# Designing an antibody Fv against an alpha-glycerophosphate oxidase domain

The target was a protein from Pseudomonadota containing an alpha-glycerophosphate oxidase C-terminal domain, and the sequence used may represent just one domain of it.

Target sequence: MPGGDFPVDGYEREVERLGAKHAYLDAALARRLIRLYGTCAAELLGDAKKTEDLGRQFGAGLSEREVTWLREKEFAATADDVLWRRTKLGLRLDAKQADELAAWLAA

Starting heavy (VH) and light (VL) chains: VH: EVQLVQSGAEVKKPGSSVKVSCKASGYKANFGFRHWVRQAPGQSLEWIGYIDTLDGIADYNQKFKNRATLTVDNPTNTAYMELSSLRSEDTAFYYCVNRQRFPNYWGQGTLVTVSS VL: DIQLTQSPSTLSASVGDRVTITCRASESLSDYDIDDLTWFQQKPGKAPKLLMYAGSNLQSGVPSRFSGSGSGTEFTLTISSLQPDDFATYYCQQSYSVPYSFGQGTKVEVK

In silico complex, binder last:
Amino acid sequence: MPGGDFPVDGYEREVERLGAKHAYLDAALARRLIRLYGTCAAELLGDAKKTEDLGRQFGAGLSEREVTWLREKEFAATADDVLWRRTKLGLRLDAKQADELAAWLAA
Amino acid sequence: EVQLVQSGAEVKKPGSSVKVSCKASGYKANFGFRHWVRQAPGQSLEWIGYIDTLDGIADYNQKFKNRATLTVDNPTNTAYMELSSLRSEDTAFYYCVNRQRFPNYWGQGTLVTVSS
Amino acid sequence: DIQLTQSPSTLSASVGDRVTITCRASESLSDYDIDDLTWFQQKPGKAPKLLMYAGSNLQSGVPSRFSGSGSGTEFTLTISSLQPDDFATYYCQQSYSVPYSFGQGTKVEVK
């Protein structure tokens, strides 16, 4: 089972492996997931076969699957936890997108 | 199809630097990792390093870390390898290699000759 | 650092022969049942050409007489029936850990 640590000299290997299993990911998203989650990126994506399997999209490649992982495994409770503390995607989402994420997390 | 076209052969004096270019053609989007590999005449291949063309993350063979610099210019789809403080043992064919998932596409090679 | 040792260094063979080339790694190249071992073919004056990746996967456009096997520390490249186009030098490469490295090569030449 993949651990949570990012290997120091395994970056290219892990990006290539994730992309081979999840061909629907664009290149930037695969890299972001490996940077943030290391070998746990594969567990986060699970059995998804296409972008739609990741659920609701909140913008900038942030999916319901990723937010669920952050909430359940890394204890991100609020939109600020997700957008600023865990992913830094707050620079890429507009206010409406951030509000939609916050509403989803509160439900 | 993907093609990598490298700059032409160079003759250099010891102590100087060389900068080899590697232009990608036929790409629509998403570059992979651009590797650099050299081969002295009659010898095996030696890995220099790679650069991730999307975000600039690079890693180097420690043997070259103080002398090699890998860069990319995304507007022109061109990667560069600069090797400084050249010695005669740096005489080799230098190849760029594009690695995206599993396919490998090699440039044609650039002969760098280091002699007085 | 991971060293790759190929055997034999030179191999003399005739058209139609079954040819086997071995690559031994100083450390395991396997992670989650994936082997980071690649095979290349090189002819004089040409860049290397990809044959096999991830130990046993045949690259598109490479004839099916080429196959790869092995895992961990020992890998083989097999040519089931050698053809005139197959006389060349063959290299293995590991991409498991930096610095990436190549075997010393195996030259397959006419008997």
């Amino acid at each position: 089972m993949p651990g949570g640590d990012f290997p120091v000299d395994g970056y290219e290997r892990e990006v290539e492996r994730l992309g081979a299993k999840h061909a629907y990911l664009d290149a930037a998203l695969a890299r972001r997931l490996i940077r943030l989650y290391g070998t746990c990126a594969a567990e986060l994506l699970g059995d998804a076969k296409k972008t739609e399997d990741l659920g609701r999209q909140f913008g900038a490649g942030l999916s319901e699957r990723e937010v669920t992982w952050l909430r359940e495994k890394e204890f991100a409770a609020t939109a600020d936890d997700v957008l600023w503390r865990r992913t830094k995607l707050g620079l890429r989402l507009d206010a409406k997108q951030a509000d939609e994420l916050a509403a989803w997390l509160a439900a | 199809e993907v093609q990598l076209v490298q700059s032409g052969a160079e003759v250099k004096k010891p102590g100087s630097s060389v900068k080899v270019s590697c232009k990608a053609s036929g790409y629509k989007a998403n570059f992979g990792f651009r590797h650099w590999v050299r081969q002295a005449p009659g010898q095996s291949l030696e890995w220099i390093g790679y650069i991730d063309t999307l975000d600039g993350i690079a890693d180097y063979n420690q043997k070259f870390k103080n002398r090699a610099t890998l860069t990319v210019d995304n507007p022109t789809n061109t990667a560069y390898m600069e090797l400084s403080s050249l010695r005669s043992e740096d005489t080799a064919f230098y190849y760029c290699v594009n690695r995206q998932r599993f396919p490998n596409y090699w440039g044609q090679g650039t002969l760098v000759t280091v002699s007085s | 650092d991971i060293q790759l040792t190929q055997s034999p260094s030179t191999l003399s063979a005739s058209v139609g022969d079954r040819v086997t080339i071995t690559c031994r790694a100083s450390e395991s190249l396997s992670d989650y049942d994936i082997d980071d071992l690649t095979w290349f073919q090189q002819k004089p004056g040409k860049a290397p050409k990809l044959l096999m990746y991830a130990g046993s996967n045949l690259q598109s456009g490479v004839p099916s007489r080429f196959s790869g096997s092995g895992s961990g520390t020992e890998f083989t490249l097999t040519i089931s029936s050698l053809q005139p186009d197959d006389f060349a030098t063959y290299y293995c490469q590991q991409s498991y850990s930096v610095p990436y490295s190549f075997g010393q090569g195996t030259k397959v030449e006419v008997k």

The site was largely helical and rich in charge. One helix presented Tyr11, Glu12, Arg13, Val15, Glu16, Arg17, Gly19 and Ala20. A loop including Ala23 and Leu25 led to another helix bearing Ala27, Ala28, Arg31 and Arg35, and Asp9 lay in a loop nearby.

All structures and binding changes here came from computation, not from laboratory measurement. Numbering is sequential along each chain, and antibody residues are labelled heavy or light. Each step was compared with the parent sequence, the best design up to that point.

## Step 1: heavy R99L and Q100S

Substituting heavy R99L and Q100S sharply reduced predicted binding, and the parent sequence was kept. Heavy Arg99, in CDR-H3, had lain against target Glu12 and formed a salt bridge with it, while heavy Gln100 only grazed target Glu16. The variant could not be placed reliably on the target. Leucine cannot pair with a carboxylate, so the lost charge was a plausible cause, although the substitutions were not tested separately.

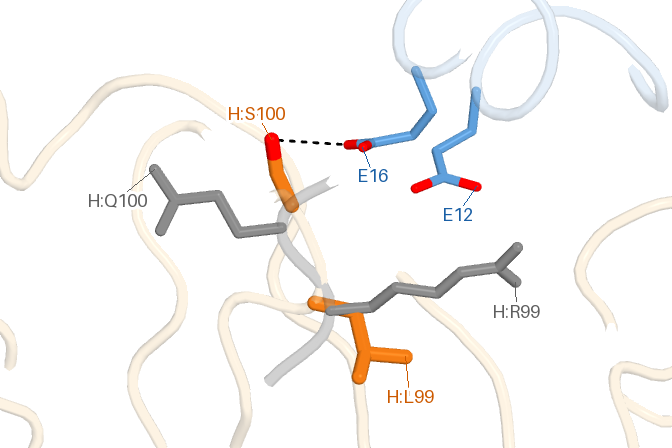
Heavy R99L and Q100S near target Glu12 and Glu16, with old side chains in gray, new ones in orange and target residues in blue. Dashes in these pictures mark polar contacts in a single prediction; some don't hold up in repeat predictions, and the text doesn't count them.

## Step 2: heavy F31D and G32A

With heavy F31D and G32A in CDR-H1, the modelled interaction got stronger, and both entered the parent sequence. Each position skimmed target Arg31 before and after, and heavy Asp31 also brushed target Ala27. Heavy Asp52 lost its hydrogen bond to target Tyr11. These contacts did not explain the gain. An aspartate may suit the neighbourhood of an arginine, and alanine may restrain a loop more than glycine does, but both ideas remained inferences.

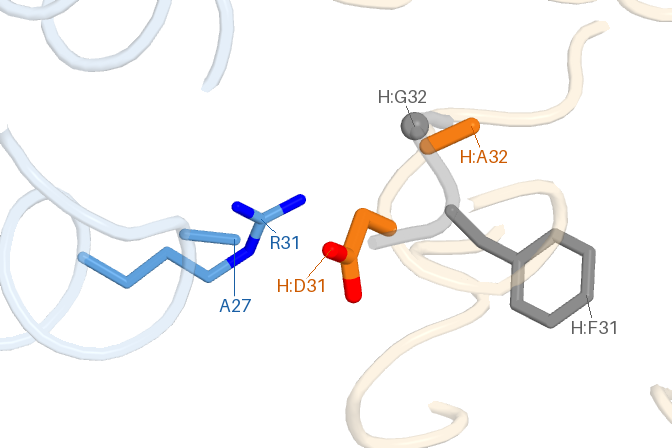
Heavy F31D and G32A with target Ala27 and Arg31.

## Step 3: heavy L54D and light V98T

The calculation strongly disfavored heavy L54D with light V98T, and neither was retained. Heavy Leu54, in CDR-H2, had rested on target Ala27, Ala28 and Arg31, and light Val98, in CDR-L3, had made a backbone hydrogen bond to target Asp9. No dependable pose emerged for the variant. Threonine could in principle keep a backbone bond, which put more suspicion on the aspartate: even near an arginine, a carboxylate is a poor cover for alanine methyl groups.

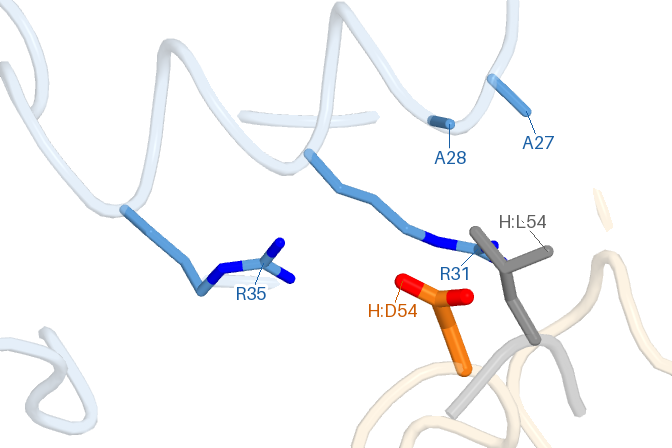
Heavy L54D with target Ala27, Ala28, Arg31 and Arg35.

## Step 4: heavy F33N and R101Y

Heavy F33N and R101Y were predicted to impair binding severely and were discarded. Heavy Phe33, in CDR-H1, had sat among target Tyr11, Glu12, Val15 and Arg31. Heavy Arg101, in CDR-H3, had hydrogen-bonded to the backbone of target Gly19 and Leu25, and through its own backbone to Glu16. The variant's position was uncertain. Asparagine lacks the broad nonpolar face of phenylalanine, and tyrosine lacks arginine's array of hydrogen-bond donors, so either could have been responsible.

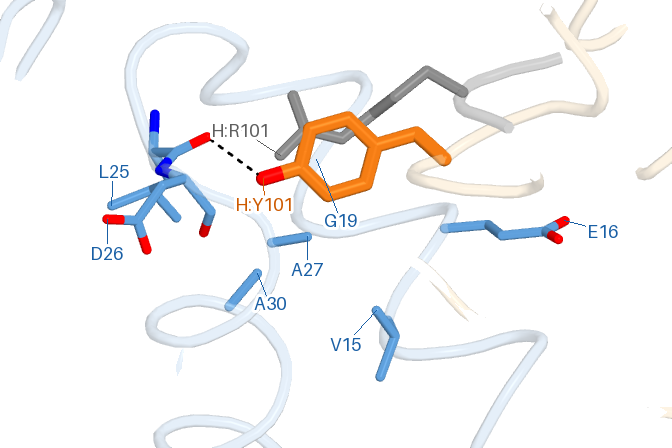
Heavy R101Y with target residues including Glu16, Gly19 and Leu25.

## Step 5: heavy F33E and Q100Y

Predicted binding fell steeply with heavy F33E and Q100Y, leaving the parent sequence in place. No convincing complex was obtained. Heavy Gln100 had made only glancing contact with target Glu16, whereas heavy Phe33 had been well surrounded. A glutamate there would remove the ring from target Tyr11 and Val15 and bring negative charge close to Glu12, making it the likelier culprit.

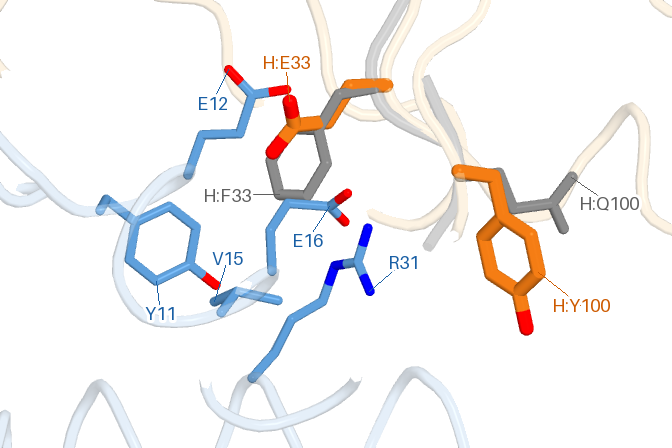
Heavy F33E and Q100Y laid onto the parent's pose, with target Tyr11, Glu12, Val15, Glu16 and Arg31.

## Step 6: heavy D55I and A58T

The CDR-H2 substitutions heavy D55I and A58T improved predicted binding and were carried forward. Heavy Asp55 had formed a salt bridge with target Arg35, and the isoleucine instead packed against both Arg31 and Arg35. Heavy position 58 had no persistent contact in either form. Nearby, heavy Ile57 settled against target Tyr11 and Arg35, and heavy Asp52 regained its hydrogen bond to Tyr11.

An arginine offers a hydrocarbon stem as well as a charge. Packing against these stems may have been worth more than an exposed salt bridge, though the threonine could also have helped by shaping the loop.

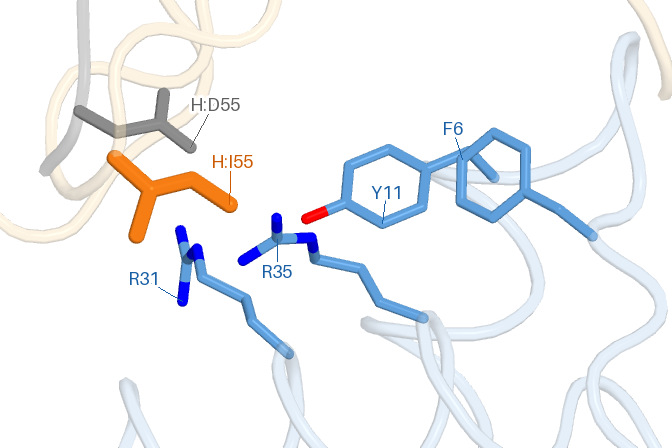
Heavy D55I with target Phe6, Tyr11, Arg31 and Arg35.

## Step 7: heavy H35G and light S95E

Pairing heavy H35G with light S95E made the modelled interaction much weaker, so the pair was dropped. Heavy His35, in CDR-H1, had hydrogen-bonded to target Glu12, and light Ser95, in CDR-L3, had just reached target Arg13. The variant had no well-defined binding position. Glycine would remove a partner of Glu12 and probably leave a cavity, while the added glutamate may have been hard to accommodate.

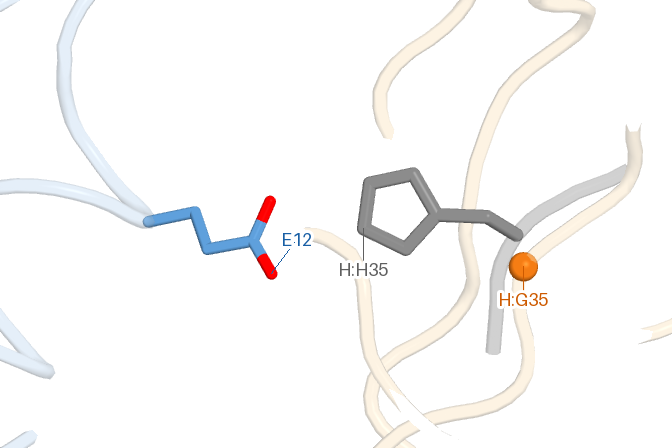
Heavy H35G laid onto the parent's pose, with target Glu12.

## Step 8: heavy R99K and light Y96P

Heavy R99K with light Y96P left predicted binding essentially unchanged, and the parent sequence stood. Heavy Lys99 kept the salt bridge to target Glu12 and added one to Glu16. Light Pro96, in CDR-L3, still lay against target Arg13 but lacked the backbone hydrogen bond made with tyrosine. Elsewhere, heavy Tyr50 gained a hydrogen bond to the Glu12 backbone, while a salt bridge between heavy Asp31 and target Arg31 disappeared. The tolerance of lysine, set beside step 1, suggested that positive charge was the useful property at heavy position 99.

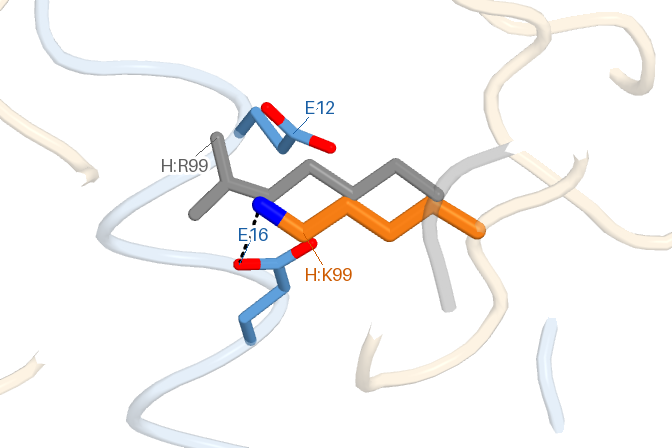
Heavy R99K with target Glu12 and Glu16.

## Step 9: light D31E and S97H

The calculation was indifferent to light D31E and S97H, which were not adopted. In CDR-L1, light Glu31 preserved the aspartate's salt bridge to target Arg17, along with its potentially repulsive closeness to target Glu14. In CDR-L3, light His97 touched target Asp9 as serine had and added a hydrogen bond. That bond brought no evident net benefit, perhaps because water can serve an exposed carboxylate equally well.

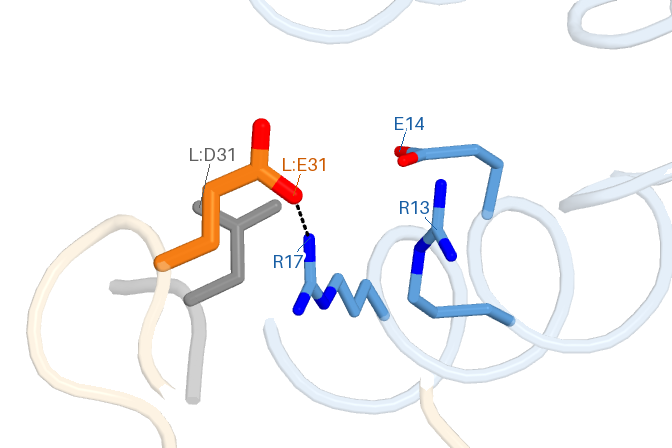
Light D31E with target Arg13, Glu14 and Arg17.

## Step 10: light D36I and Y96E

After light D36I and Y96E, the modelled interaction was about as strong as before, and the parent sequence was retained. Light Ile36, in CDR-L1, made no lasting contact where aspartate had paired with target Arg17. Light Asp31 also lost its salt bridge to Arg17, although light Tyr32 now leaned on that residue. Light Glu96 kept the backbone hydrogen bond to target Arg13 without the tyrosine's packing. The Arg17 salt bridges thus appeared dispensable, at least when other contacts could compensate.

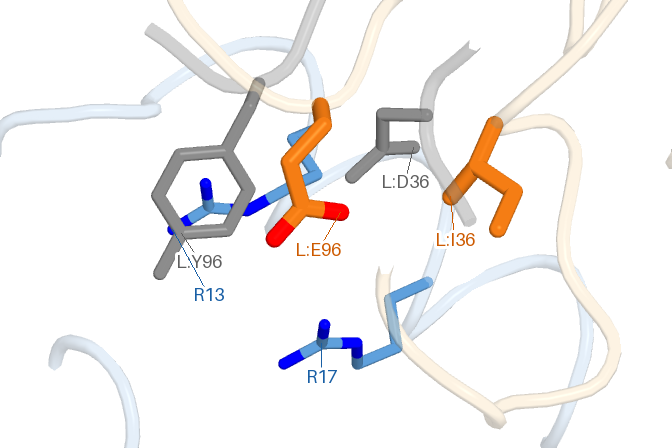
Light Y96E and D36I with target Arg13 and Arg17.

## Step 11: heavy F33Y and R101P

Heavy F33Y and R101P caused a large drop in predicted binding and were set aside. In the parent sequence, heavy Arg101 lay against target Ala20 and made a backbone hydrogen bond to Glu16. The variant gave no trustworthy pose. Proline has no backbone NH and restricts loop shape, while tyrosine would push a hydroxyl into the space around target Tyr11 and Val15. Because the proline could have been enough alone, this step did not show whether heavy position 33 could accept tyrosine.

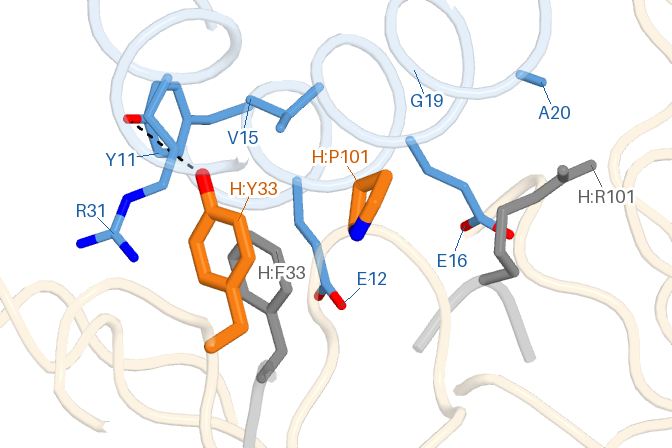
Heavy F33Y and R101P with target residues including Tyr11, Val15, Glu16 and Ala20.

## Step 12: heavy D52Y and R101I

The combination of heavy D52Y and R101I was heavily disfavored by the calculation and went no further. Heavy Asp52, in CDR-H2, had linked the two target helices through a hydrogen bond to Tyr11 and a salt bridge to Arg31. The variant's placement was unresolved. Tyrosine would remove that charge and add bulk, and isoleucine could not reproduce the reach or polarity of heavy Arg101. Either loss could explain the result.

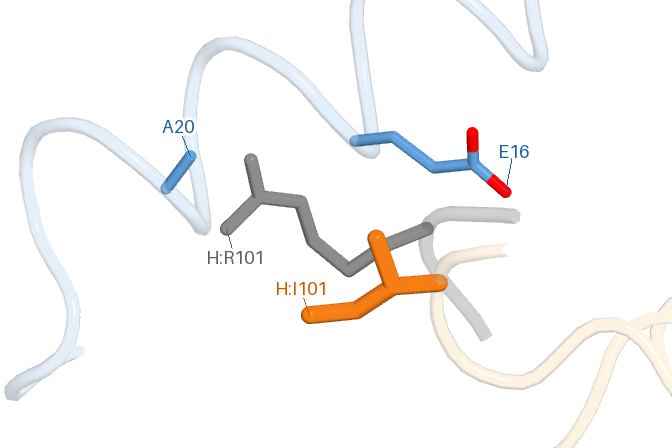
Heavy R101I laid onto the parent's pose, with target Glu16 and Ala20.

## Step 13: heavy Q100F and P103I

Heavy Q100F and P103I, both in CDR-H3, were predicted to improve binding and joined the parent sequence. Heavy Phe100 only skimmed target Glu16, as glutamine had, and heavy position 103 remained without steady contact.

The changes appeared elsewhere. Heavy Arg101 gained a hydrogen bond to the backbone of target Ala23, and heavy His35 packed against Glu12. Heavy Asp31 traded its salt bridge with target Arg31 for a backbone hydrogen bond, and heavy Ile55 and Ile57 lost some packing on the target arginines. An indirect effect on loop shape seemed plausible, but neither substitution could be credited alone.

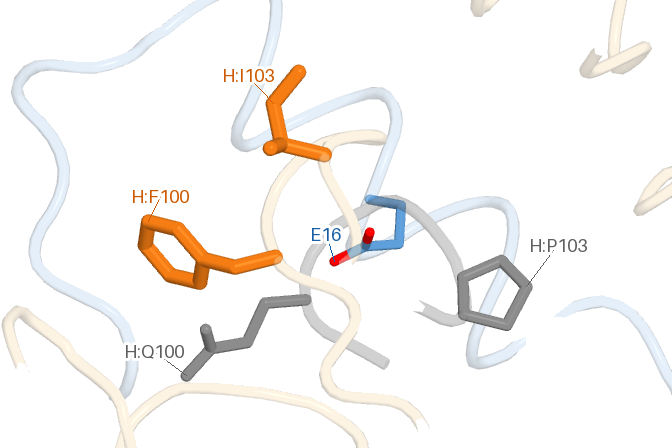
Heavy Q100F and P103I with target Glu16.

## Step 14: heavy I57T and R99Y

Predicted binding was reduced by heavy I57T and R99Y, so the parent sequence was kept. Heavy Thr57 lost the isoleucine's contact with target Tyr11. Heavy Tyr99 still lay against target Glu16 but could not replace the arginine's salt bridges to Glu12 and Glu16. Heavy Ile55 also left target Arg35, and heavy Phe102 left Glu16. Both the missing charge and the diminished packing probably contributed.

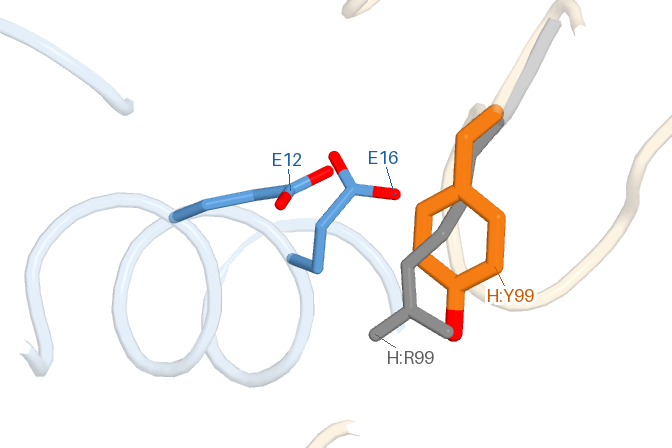
Heavy R99Y with target Glu12 and Glu16.

## Step 15: heavy F33L and R99M

The modelled interaction became far weaker with heavy F33L and R99M, and neither was kept. No reliable pose was found. Leucine is nonpolar but lacks the flat ring that had spanned target Tyr11, Glu12, Val15, Glu16 and Arg31. Methionine is long and flexible but offers no charge to Glu12 or Glu16. Preserving rough size or hydrophobicity was apparently not enough at one or both positions.

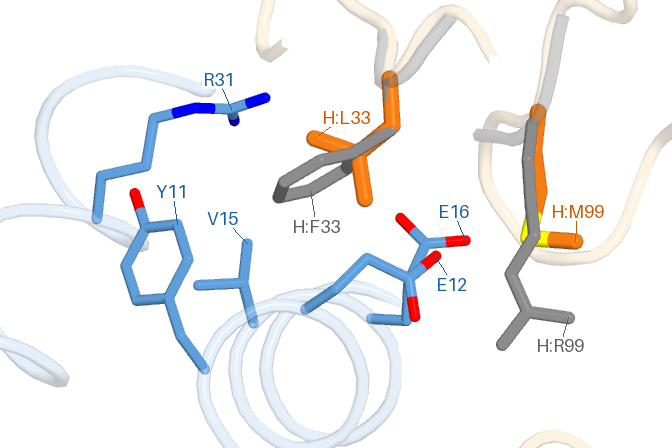
Heavy F33L and R99M laid onto the parent's pose, with target Tyr11, Glu12, Val15, Glu16 and Arg31.

## The resulting design

The best design came from step 13. It carried heavy F31D, G32A, D55I, A58T, Q100F and P103I with the original light chain. Its predicted binding was far better than that of the starting design, and its interface was modelled with confidence.

Final sequences: VH: EVQLVQSGAEVKKPGSSVKVSCKASGYKANDAFRHWVRQAPGQSLEWIGYIDTLIGITDYNQKFKNRATLTVDNPTNTAYMELSSLRSEDTAFYYCVNRFRFINYWGQGTLVTVSS VL: DIQLTQSPSTLSASVGDRVTITCRASESLSDYDIDDLTWFQQKPGKAPKLLMYAGSNLQSGVPSRFSGSGSGTEFTLTISSLQPDDFATYYCQQSYSVPYSFGQGTKVEVK

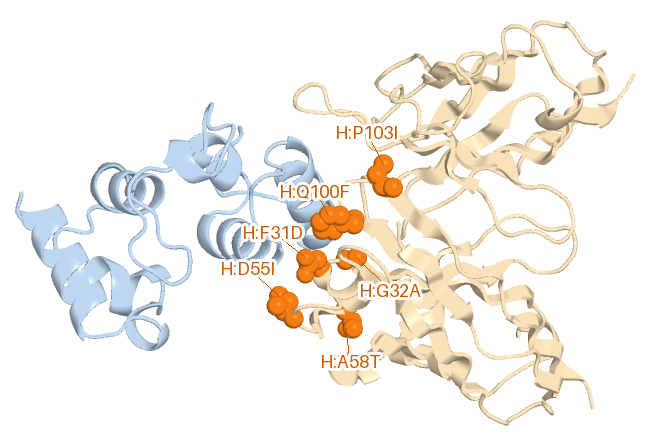
The final complex, with the target in pale blue, the binder in pale orange and side chains that differ from the start as orange spheres.

## What this target wants from a binder

The predictions favored keeping the central heavy-chain contacts, with the caveat that every substitution was tested in a pair. Target Glu12 and Glu16 were best met by arginine or lysine at heavy position 99, with heavy His35 and light Tyr100 hydrogen-bonding to Glu12. Heavy Phe33 supplied a ring against target Tyr11 and Val15, heavy Asp52 a carboxylate for Tyr11 and Arg31, and heavy Arg101 donors for the backbone of Gly19, Ala23 and Leu25.

Around that core, the calculation favored nonpolar side chains: heavy Leu54 over target Ala27 and Ala28, heavy Ile55 against Arg35, and heavy Ile57 against Tyr11. The improving pairs also included positions with little direct contact, namely heavy 31, 32, 58, 100 and 103. The light-chain contacts around target Asp9, Arg13 and Arg17 tolerated several changes without a predicted gain.

The predictions argued against neutralizing heavy position 99, replacing heavy Phe33 or Arg101, and probably against losing heavy His35 or Asp52. They also cautioned against adding an acid simply because a target arginine lay nearby, since heavy positions 54 and 55 were nonpolar in the best design.